The target was an RNA-binding S4 domain-containing protein from Actinomycetes. The site lay where a helix runs beside a strand, and took in the loops that follow both.

Target sequence: MRARIRRCPIIIVDMTDESRIADISLGSDSIRLGQLLKFAGLLDSGGDGKEAVIDGLVTVNGQIERRRGRQLHDGDVVEYDGRRVRVRP

The binder was a nanobody of 125 residues, which began as: QVQLVESGGGSVQAGGSLRLSCAASGYIGSIKIMGWFRQAPGKEREGVAALSTDGKLTYYADSVKGRFTVSLDNAKNTVYLQMNSLKPEDTALYYCAAATSSGGGFRYDSGIDYWGQGTQVTVSA

In silico complex, binder last:
Amino acid sequence: MRARIRRCPIIIVDMTDESRIADISLGSDSIRLGQLLKFAGLLDSGGDGKEAVIDGLVTVNGQIERRRGRQLHDGDVVEYDGRRVRVRP
Amino acid sequence: QVQLVESGGGSVQAGGSLRLSCAASGYIGSIKIMGWFRQAPGKEREGVAALSTDGKLTYYADSVKGRFTVSLDNAKNTVYLQMNSLKPEDTALYYCAAATSSGGGFRYDSGIDYWGQGTQVTVSA
């Protein structure tokens, strides 16, 4: 099953093959949101996601997060453009 | 300006183990993510395992969790993939991959800046 994620900013309700959350393990107690976004490759092009976060296009646990420095911990779920990742130990 | 050279591929029976190595050379200071992709015949290339070079983040595909371990030796600039409990479904061409500070992650291959030539892993029943 293939994700339907594209450059289209309004395809946020279709979570087909990405219905499962990809898990990313921390080597420490926490990680900053910007670091996770870069590592996970949630963005369409390279970059640290600064504009997407500031513009309110990224959620953490279903809530818009506008700070790239937001600390993420075990269990936190980050979503952008239908792509989801979960932080795990 | 970065070269990635894989080694360690081969044939093994199901339940066996292999360890892949990927030595990086050239201008390697910009590399922030290293890891492994694989492509089985007739399938799309998929991410297998990756880590950030600062050691803070690790990713494994669901199909390999608990069986594969990715690790990095910074002194040798070499990333490893220890593959245990191998299954016929693990048969694929395995590629070493690296991304720089502006590259994408290992969920999708669109942000990978450097690729190795690939090493074949074949697991017989």

All structures here were predicted, and every verdict on binding was computed from them, not measured. Residues are numbered sequentially along each chain, not by an antibody scheme.

In the starting model, binder Ile33 of CDR1 and Ser52, Leu57 and Tyr59 of CDR2 gathered around target Phe39. The main chain of binder Lys56 and Thr58 hydrogen-bonded to that of target Gly27 and Ser25, while CDR3 reached target Ala22, Lys38, Phe39 and Arg83. Framework Asp62 and Lys65 made salt bridges with target Arg20 and Asp23. Each mutant of the binder was built on the best design so far, the incumbent, and compared with it.

In the Ser52Thr + Phe106Ser mutant, predicted recognition of the target was poorer than in the starting design. Binder Ser52 had rested against target Phe39, and binder Phe106 had shared a main-chain hydrogen bond with that same residue. The mutant could not be placed reliably, so crowding by the new methyl group and loss of the aromatic ring both remained possible causes.

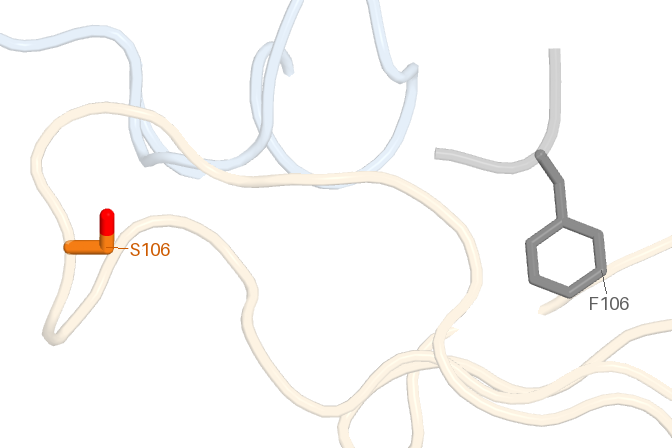
Phe106Ser laid onto the earlier pose, with the old side chain gray and the new one orange; target residues, blue in close-ups, lie too far away to be drawn here. Only one of the repeated predictions is pictured each time, with dashes for its possible hydrogen bonds; the text goes by what most predictions agree on, which may be fewer bonds.

Compared with the incumbent, the binder carrying Lys56Gly + Gly104Glu + Gly105Ser showed a loss of predicted affinity. Lys56 had lain against target Ile31 while bonding to Gly27, and both glycines had brushed target Lys38 and Gly41. No dependable complex emerged. Removing a side chain may have loosened CDR2, or adding side chains may have strained CDR3.

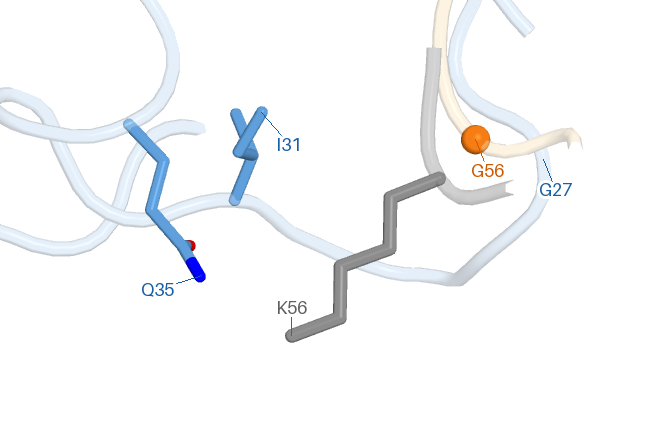
Lys56Gly beside target Gly27, Ile31 and Gln35.

Tyr59Leu + Ser102Gly + Tyr108Asp seemed to hurt predicted binding. The binder gave up the rings that had leaned on target Phe39 and Arg83, whereas its Ser102 had only grazed target Gly46 and Gly47. Lost aromatic packing was a plausible cause, though the mutant's position was too uncertain to confirm it.

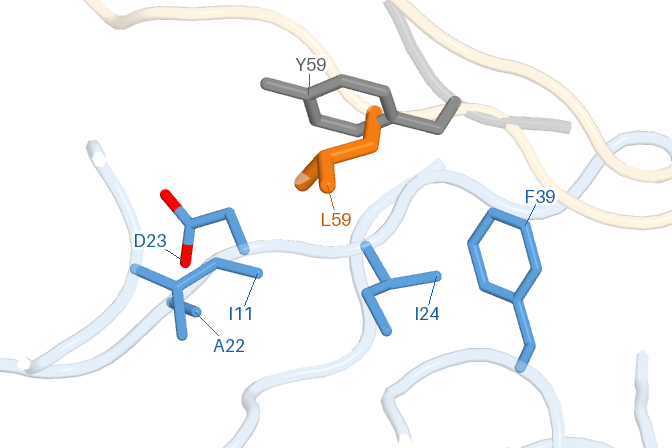
Tyr59Leu with target Ala22, Asp23, Ile24 and Phe39.

Lys56Leu + Ser101Ala amounted to an upgrade in modelled binding, and this mutant became the incumbent. Binder residue 56 kept its main-chain bond to target Gly27 and its contact with Ile31, and residue 101 kept its backbone bond to target Lys38. The unchanged contacts did not explain the gain. Leucine may be a better neighbour for isoleucine than a flexible, charged lysine, but neither change was tested alone.

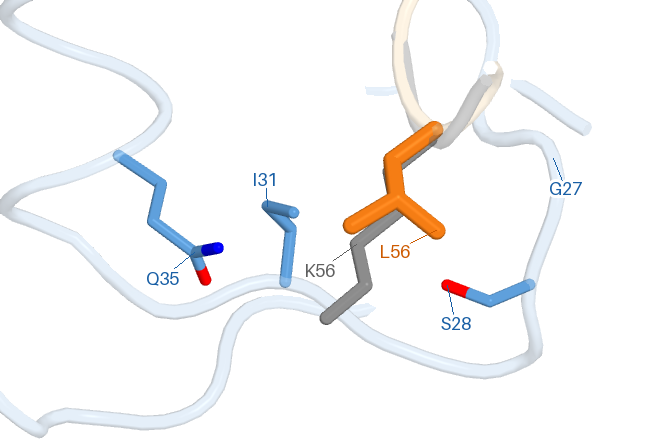
Lys56Leu near target Gly27, Ser28, Ile31 and Gln35.

With Ala50Thr + Gly55Arg + Tyr59Phe, computed recognition was poorer than in the incumbent. Binder Ala50 and Gly55 had sat just within reach of target Phe39 and Gly27 respectively, and Tyr59 had covered target Ala22 and Phe39. The prediction settled on no clear arrangement, leaving the added bulk and the missing tyrosine hydroxyl equally suspect.

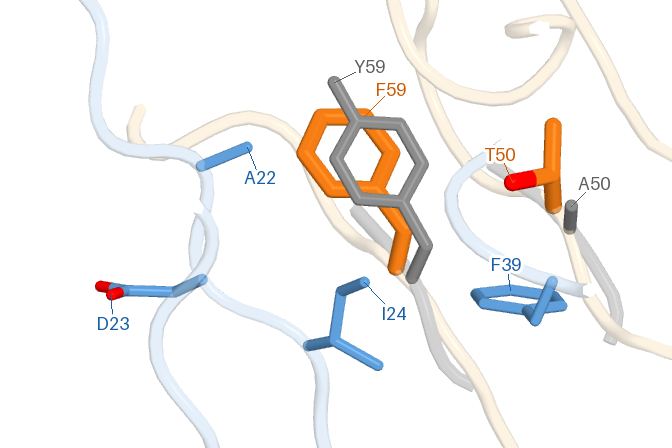
Tyr59Phe + Ala50Thr with target Ala22, Asp23, Ile24 and Phe39.

Against the incumbent, the binder carrying Leu56Phe + Gly105Asn showed a large loss of predicted affinity, and its placement became unreliable. Leu56 had fitted against target Ile31, and Gly105 had skimmed target Lys38, Phe39 and Gly41. A rigid ring may have been awkward in the first place, and any side chain in the second, where CDR3 passed the end of the helix.

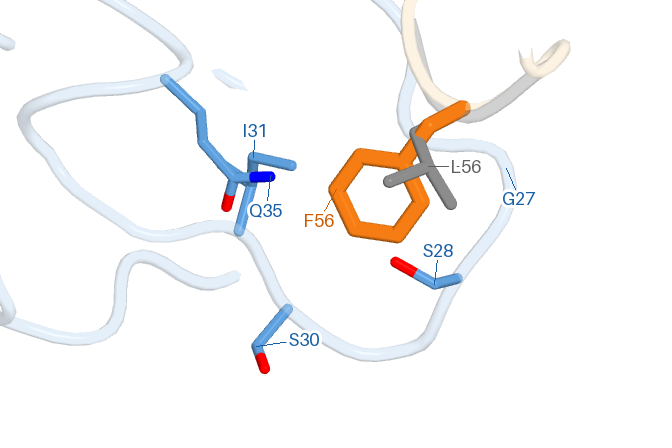
Leu56Phe laid onto the earlier pose, near target Gly27, Ser28, Ile31 and Gln35.

Arg107Leu + Asp109Glu appeared to help binding in the prediction, and both changes were carried forward. Binder Arg107 had made only glancing contacts, among them target Ala22, Ala40, Leu42 and Val85, as well as Arg20 and Arg84. Leu107 settled onto target Ala22 and Ala40 and gained a main-chain hydrogen bond with Ala40. A hydrophobic patch flanked by arginines should suit leucine better than another positive charge. Binder residue 109 had no lasting contact before or after, although its contribution could not be separated out.

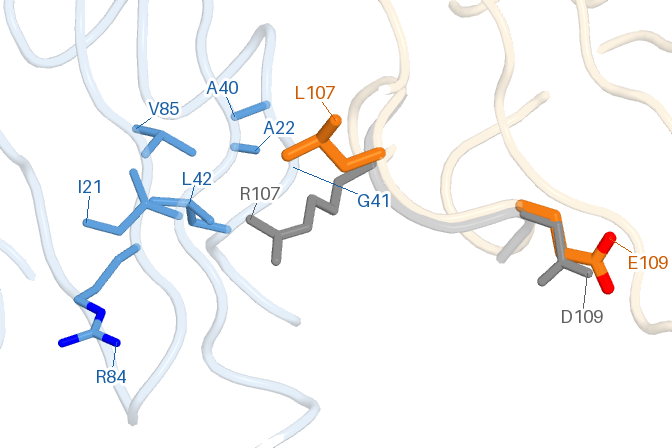
Arg107Leu + Asp109Glu with target Ala22, Ala40, Leu42, Arg84 and Val85.

Ile28Thr + Ala101Glu came out about neutral for predicted binding, so the incumbent stayed. Binder residue 28 made no steady contact with the target in either form, and Glu101 preserved the backbone bond to target Lys38. One might have expected an acid to pair with that lysine, but no salt bridge appeared.

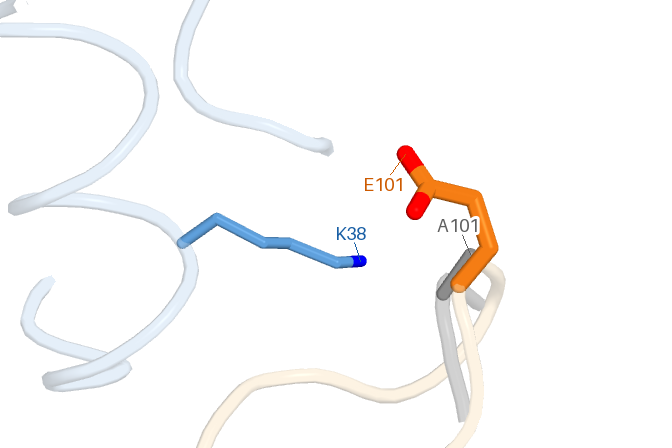
Ala101Glu beside target Lys38.

In the Ser52Gln + Leu56Tyr mutant, modelled recognition was far poorer than in the incumbent. Gln52 still touched target Phe39, but Tyr56 lay against target Gly27, having lost both the main-chain bond to it and the packing on Ile31. The neighbouring binder Leu57 exchanged its contact with target Leu36 for one with Leu26. This suggested that one or both larger side chains had pushed CDR2 out of its seat.

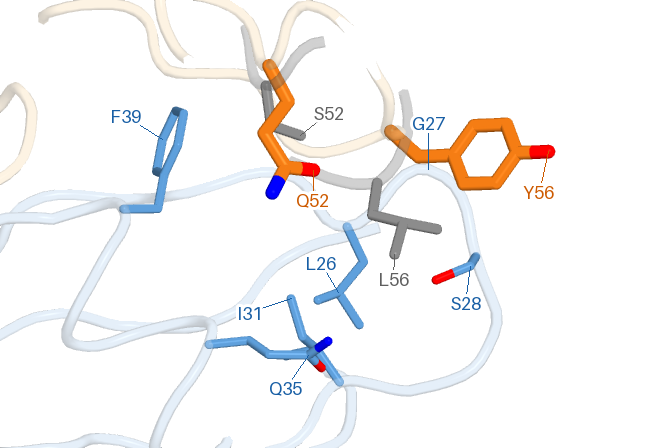
Leu56Tyr + Ser52Gln with target Leu26, Gly27, Ile31 and Phe39.

Relative to the incumbent, the binder with Leu57Ser + Tyr59Pro showed a steep loss of computed affinity and took up no convincing position. Leu57 had filled the space among target Ile24, Ile31, Leu36 and Phe39, a job for which serine is small and polar. Proline removed the ring that had met target Phe39, and may also have distorted the backbone beside binder Thr58.

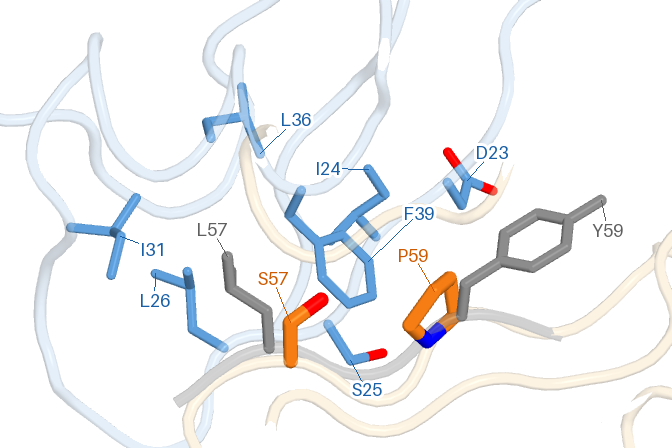
Leu57Ser + Tyr59Pro laid onto the earlier pose, with target Ile24, Ser25, Ile31, Leu36 and Phe39.

Thr58Ser + Gly103Glu + Tyr108Asp looked harmful to predicted binding. Ser58 kept the main-chain bond to target Ser25. Glu103 touched target Ser45 but lost the glycine's backbone bond to target Lys38, and Asp108 replaced the tyrosine's packing on target Arg83 with a salt bridge. The new charge pair apparently did not repay the losses, perhaps because such pairs must compete with water.

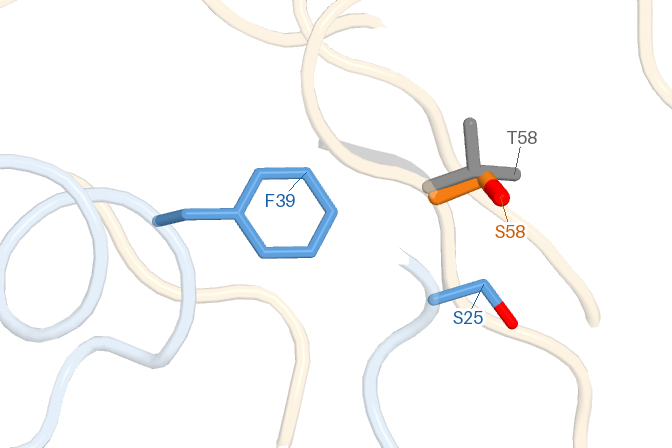
Thr58Ser with target Ser25 and Phe39.

Ala101Glu + Ser102Glu was essentially neutral for modelled binding and was not kept. The backbone bond from binder residue 101 to target Lys38 survived, while Glu102 lost the serine's faint contact with that lysine. This stretch of CDR3 seemed to tolerate acidic side chains, presumably because it held the target through its main chain.

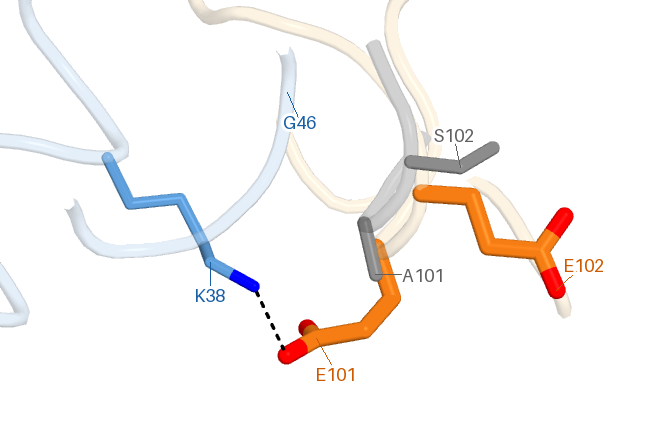
Ala101Glu + Ser102Glu near target Lys38 and Gly46.

For Leu57Val + Ser102Thr, predicted recognition fell far below the incumbent's, with no trustworthy model of the complex. Binder Ser102 had scarcely met target Lys38, so suspicion fell more on residue 57. Valine is hydrophobic too, but it is shorter and branches next to the backbone, and may not have reached into the cluster of target Ile24, Ile31, Leu36 and Phe39.

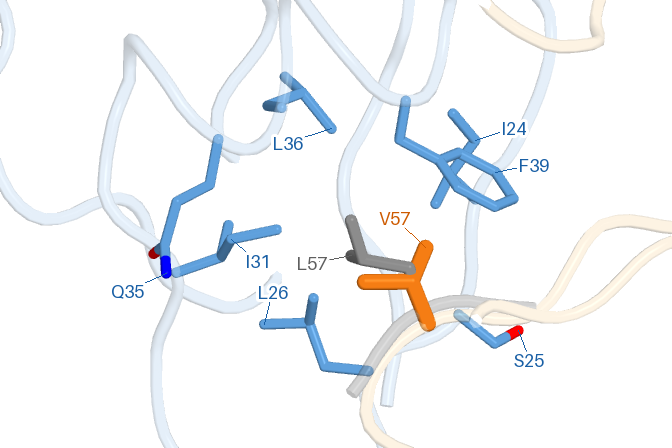
Leu57Val among target Ile24, Ile31, Leu36 and Phe39.

Set beside the incumbent, the binder carrying Ile33Asn + Ser52Ala + Gly103Leu showed a large drop in expected affinity. Ile33 and Ser52 had both bordered target Phe39, and Gly103 had bonded through its backbone to target Lys38. The new contacts could not be established, but the changes may have disturbed both the enclosure of the ring and the CDR3 turn.

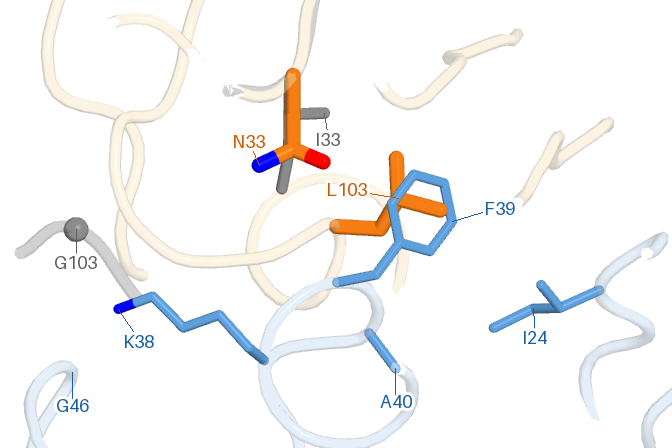
Gly103Leu + Ile33Asn laid onto the earlier pose, with target Ile24, Lys38, Phe39 and Gly46.

Tyr59Phe + Gly105Pro seemed to hurt computed binding badly, and no stable placement was found. Phenylalanine retained the ring with which binder Tyr59 had met target Phe39, dropping only the hydroxyl. Proline was chemically the harsher change, restricting a backbone that had run close along target Lys38 to Gly41. Still, Tyr59Phe had also been part of an earlier loss and could not be cleared.

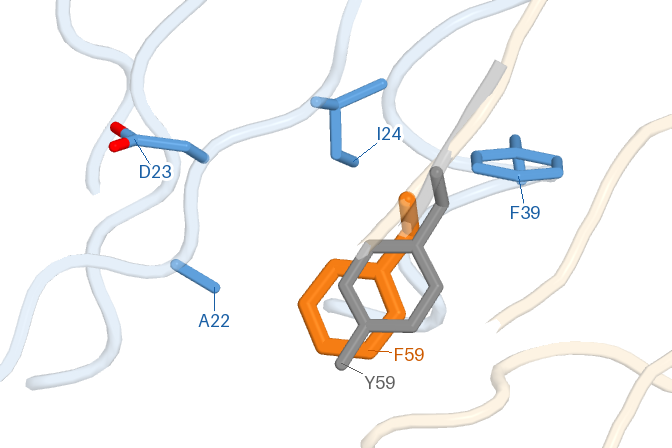
Tyr59Phe beside target Ala22, Asp23, Ile24 and Phe39.

Ser52Leu + Gly103Tyr was a severe downgrade to predicted binding. Small binder residues, one against target Phe39 and the other bonded to target Lys38, both became bulky. Crowding was the natural inference, although the mutant's orientation was too doubtful to locate a clash.

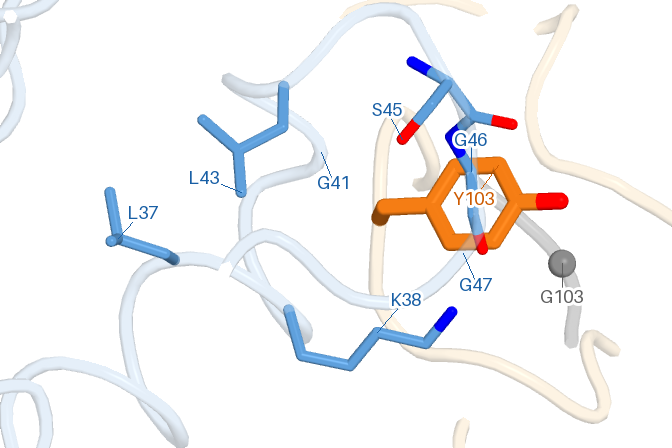
Gly103Tyr laid onto the earlier pose, near target Lys38, Gly41, Leu43, Ser45 and Gly46.

In the Thr58Ser + Gly105Leu mutant, recognition was predicted to be much poorer than in the incumbent, and the complex was ill defined. Serine at binder position 58 had previously preserved the bond to target Ser25, which made Leu105 the likelier culprit. The glycine's path past target Lys38 to Gly41 may have left no room for a side chain.

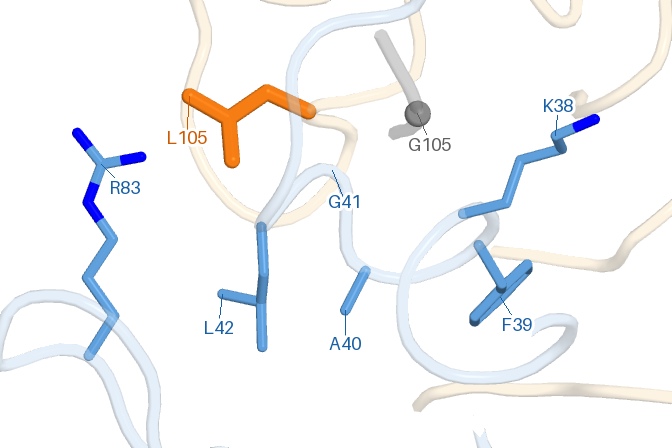
Gly105Leu with target Lys38, Phe39, Ala40, Gly41, Leu42 and Arg83.

Compared with the incumbent, the binder bearing Ser52Tyr + Gly103Tyr showed a heavy loss of modelled affinity. Large rings replaced the serine beside target Phe39 and the glycine bonded to target Lys38. No credible binding geometry resulted, again consistent with a need for small residues at one or both positions.

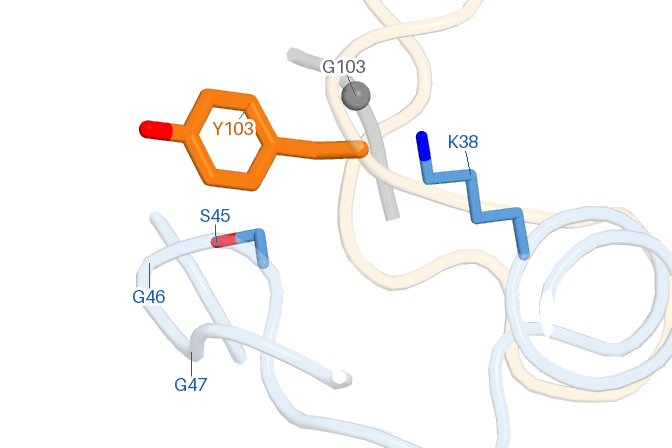
Gly103Tyr near target Lys38, Ser45, Gly46 and Gly47.

Ala99Val + Ala101Glu + Ser102Asp seemed to help predicted binding, and this mutant became the incumbent. Binder residue 99 had no persistent target contact in either form, Glu101 kept the backbone bond to target Lys38, and Asp102 brushed target Ser45 as well as Lys38. These small differences did not account for the gain. Since Ala101Glu had appeared in neutral mutants, valine may have steadied the loop or the short acid may have suited the nearby lysine, but neither was isolated.

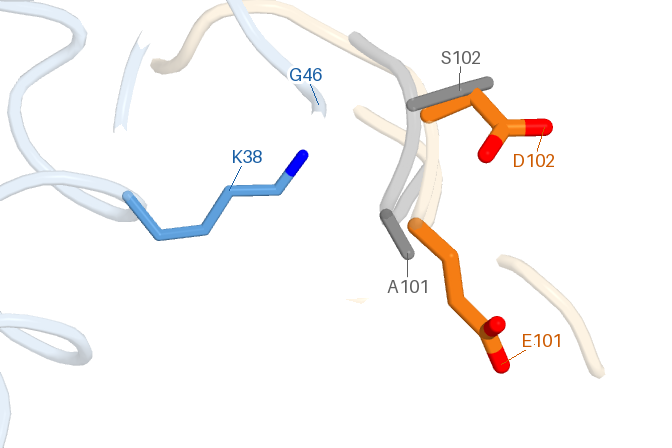
Ala101Glu + Ser102Asp near target Lys38 and Gly46.

That mutant was the best design overall, differing from the start by Lys56Leu + Ala99Val + Ser101Glu + Ser102Asp + Arg107Leu + Asp109Glu. Its predicted binding was far better than the starting design's, with moderate confidence in the modelled interface.

Final sequence: QVQLVESGGGSVQAGGSLRLSCAASGYIGSIKIMGWFRQAPGKEREGVAALSTDGLLTYYADSVKGRFTVSLDNAKNTVYLQMNSLKPEDTALYYCAAVTEDGGGFLYESGIDYWGQGTQVTVSA

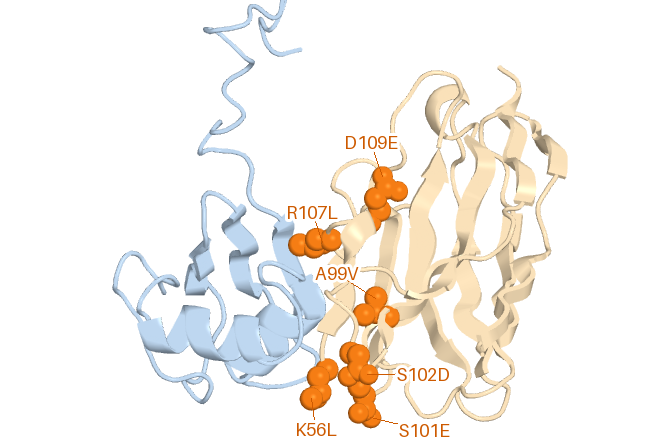
The whole final complex, with the target pale blue, the binder pale orange and the side chains that differ from the start as orange spheres.

What the predictions favored against this target was a close enclosure of its Phe39 by binder Ile33, a small Ser52, Leu57 and Tyr59, with Leu57 also reaching target Ile24, Ile31 and Leu36. The preferred designs put leucine at binder position 56, against target Ile31, and at 107, against target Ala40, and kept Tyr108 against target Arg83. Much of the remaining interface depended on backbone hydrogen bonds: binder 56 and 58 to target Gly27 and Ser25, binder 100, 101 and 103 to target Lys38, and binder 106 and 107 to target Phe39 and Ala40. Acids were accepted at binder 101 and 102. Framework Lys65 paired with target Asp23, although binder Asp62 ended up near that same negative charge.

The predictions disfavored mutants with more bulk at binder position 52, an aromatic ring or glycine at 56, a shorter side chain at 57, a substitute for Tyr59, aspartate at 108, or any of the replacements tried for Gly103 and Gly105. Because changes always came in groups, these preferences were inferences, best supported where different substitutions at one position pointed the same way.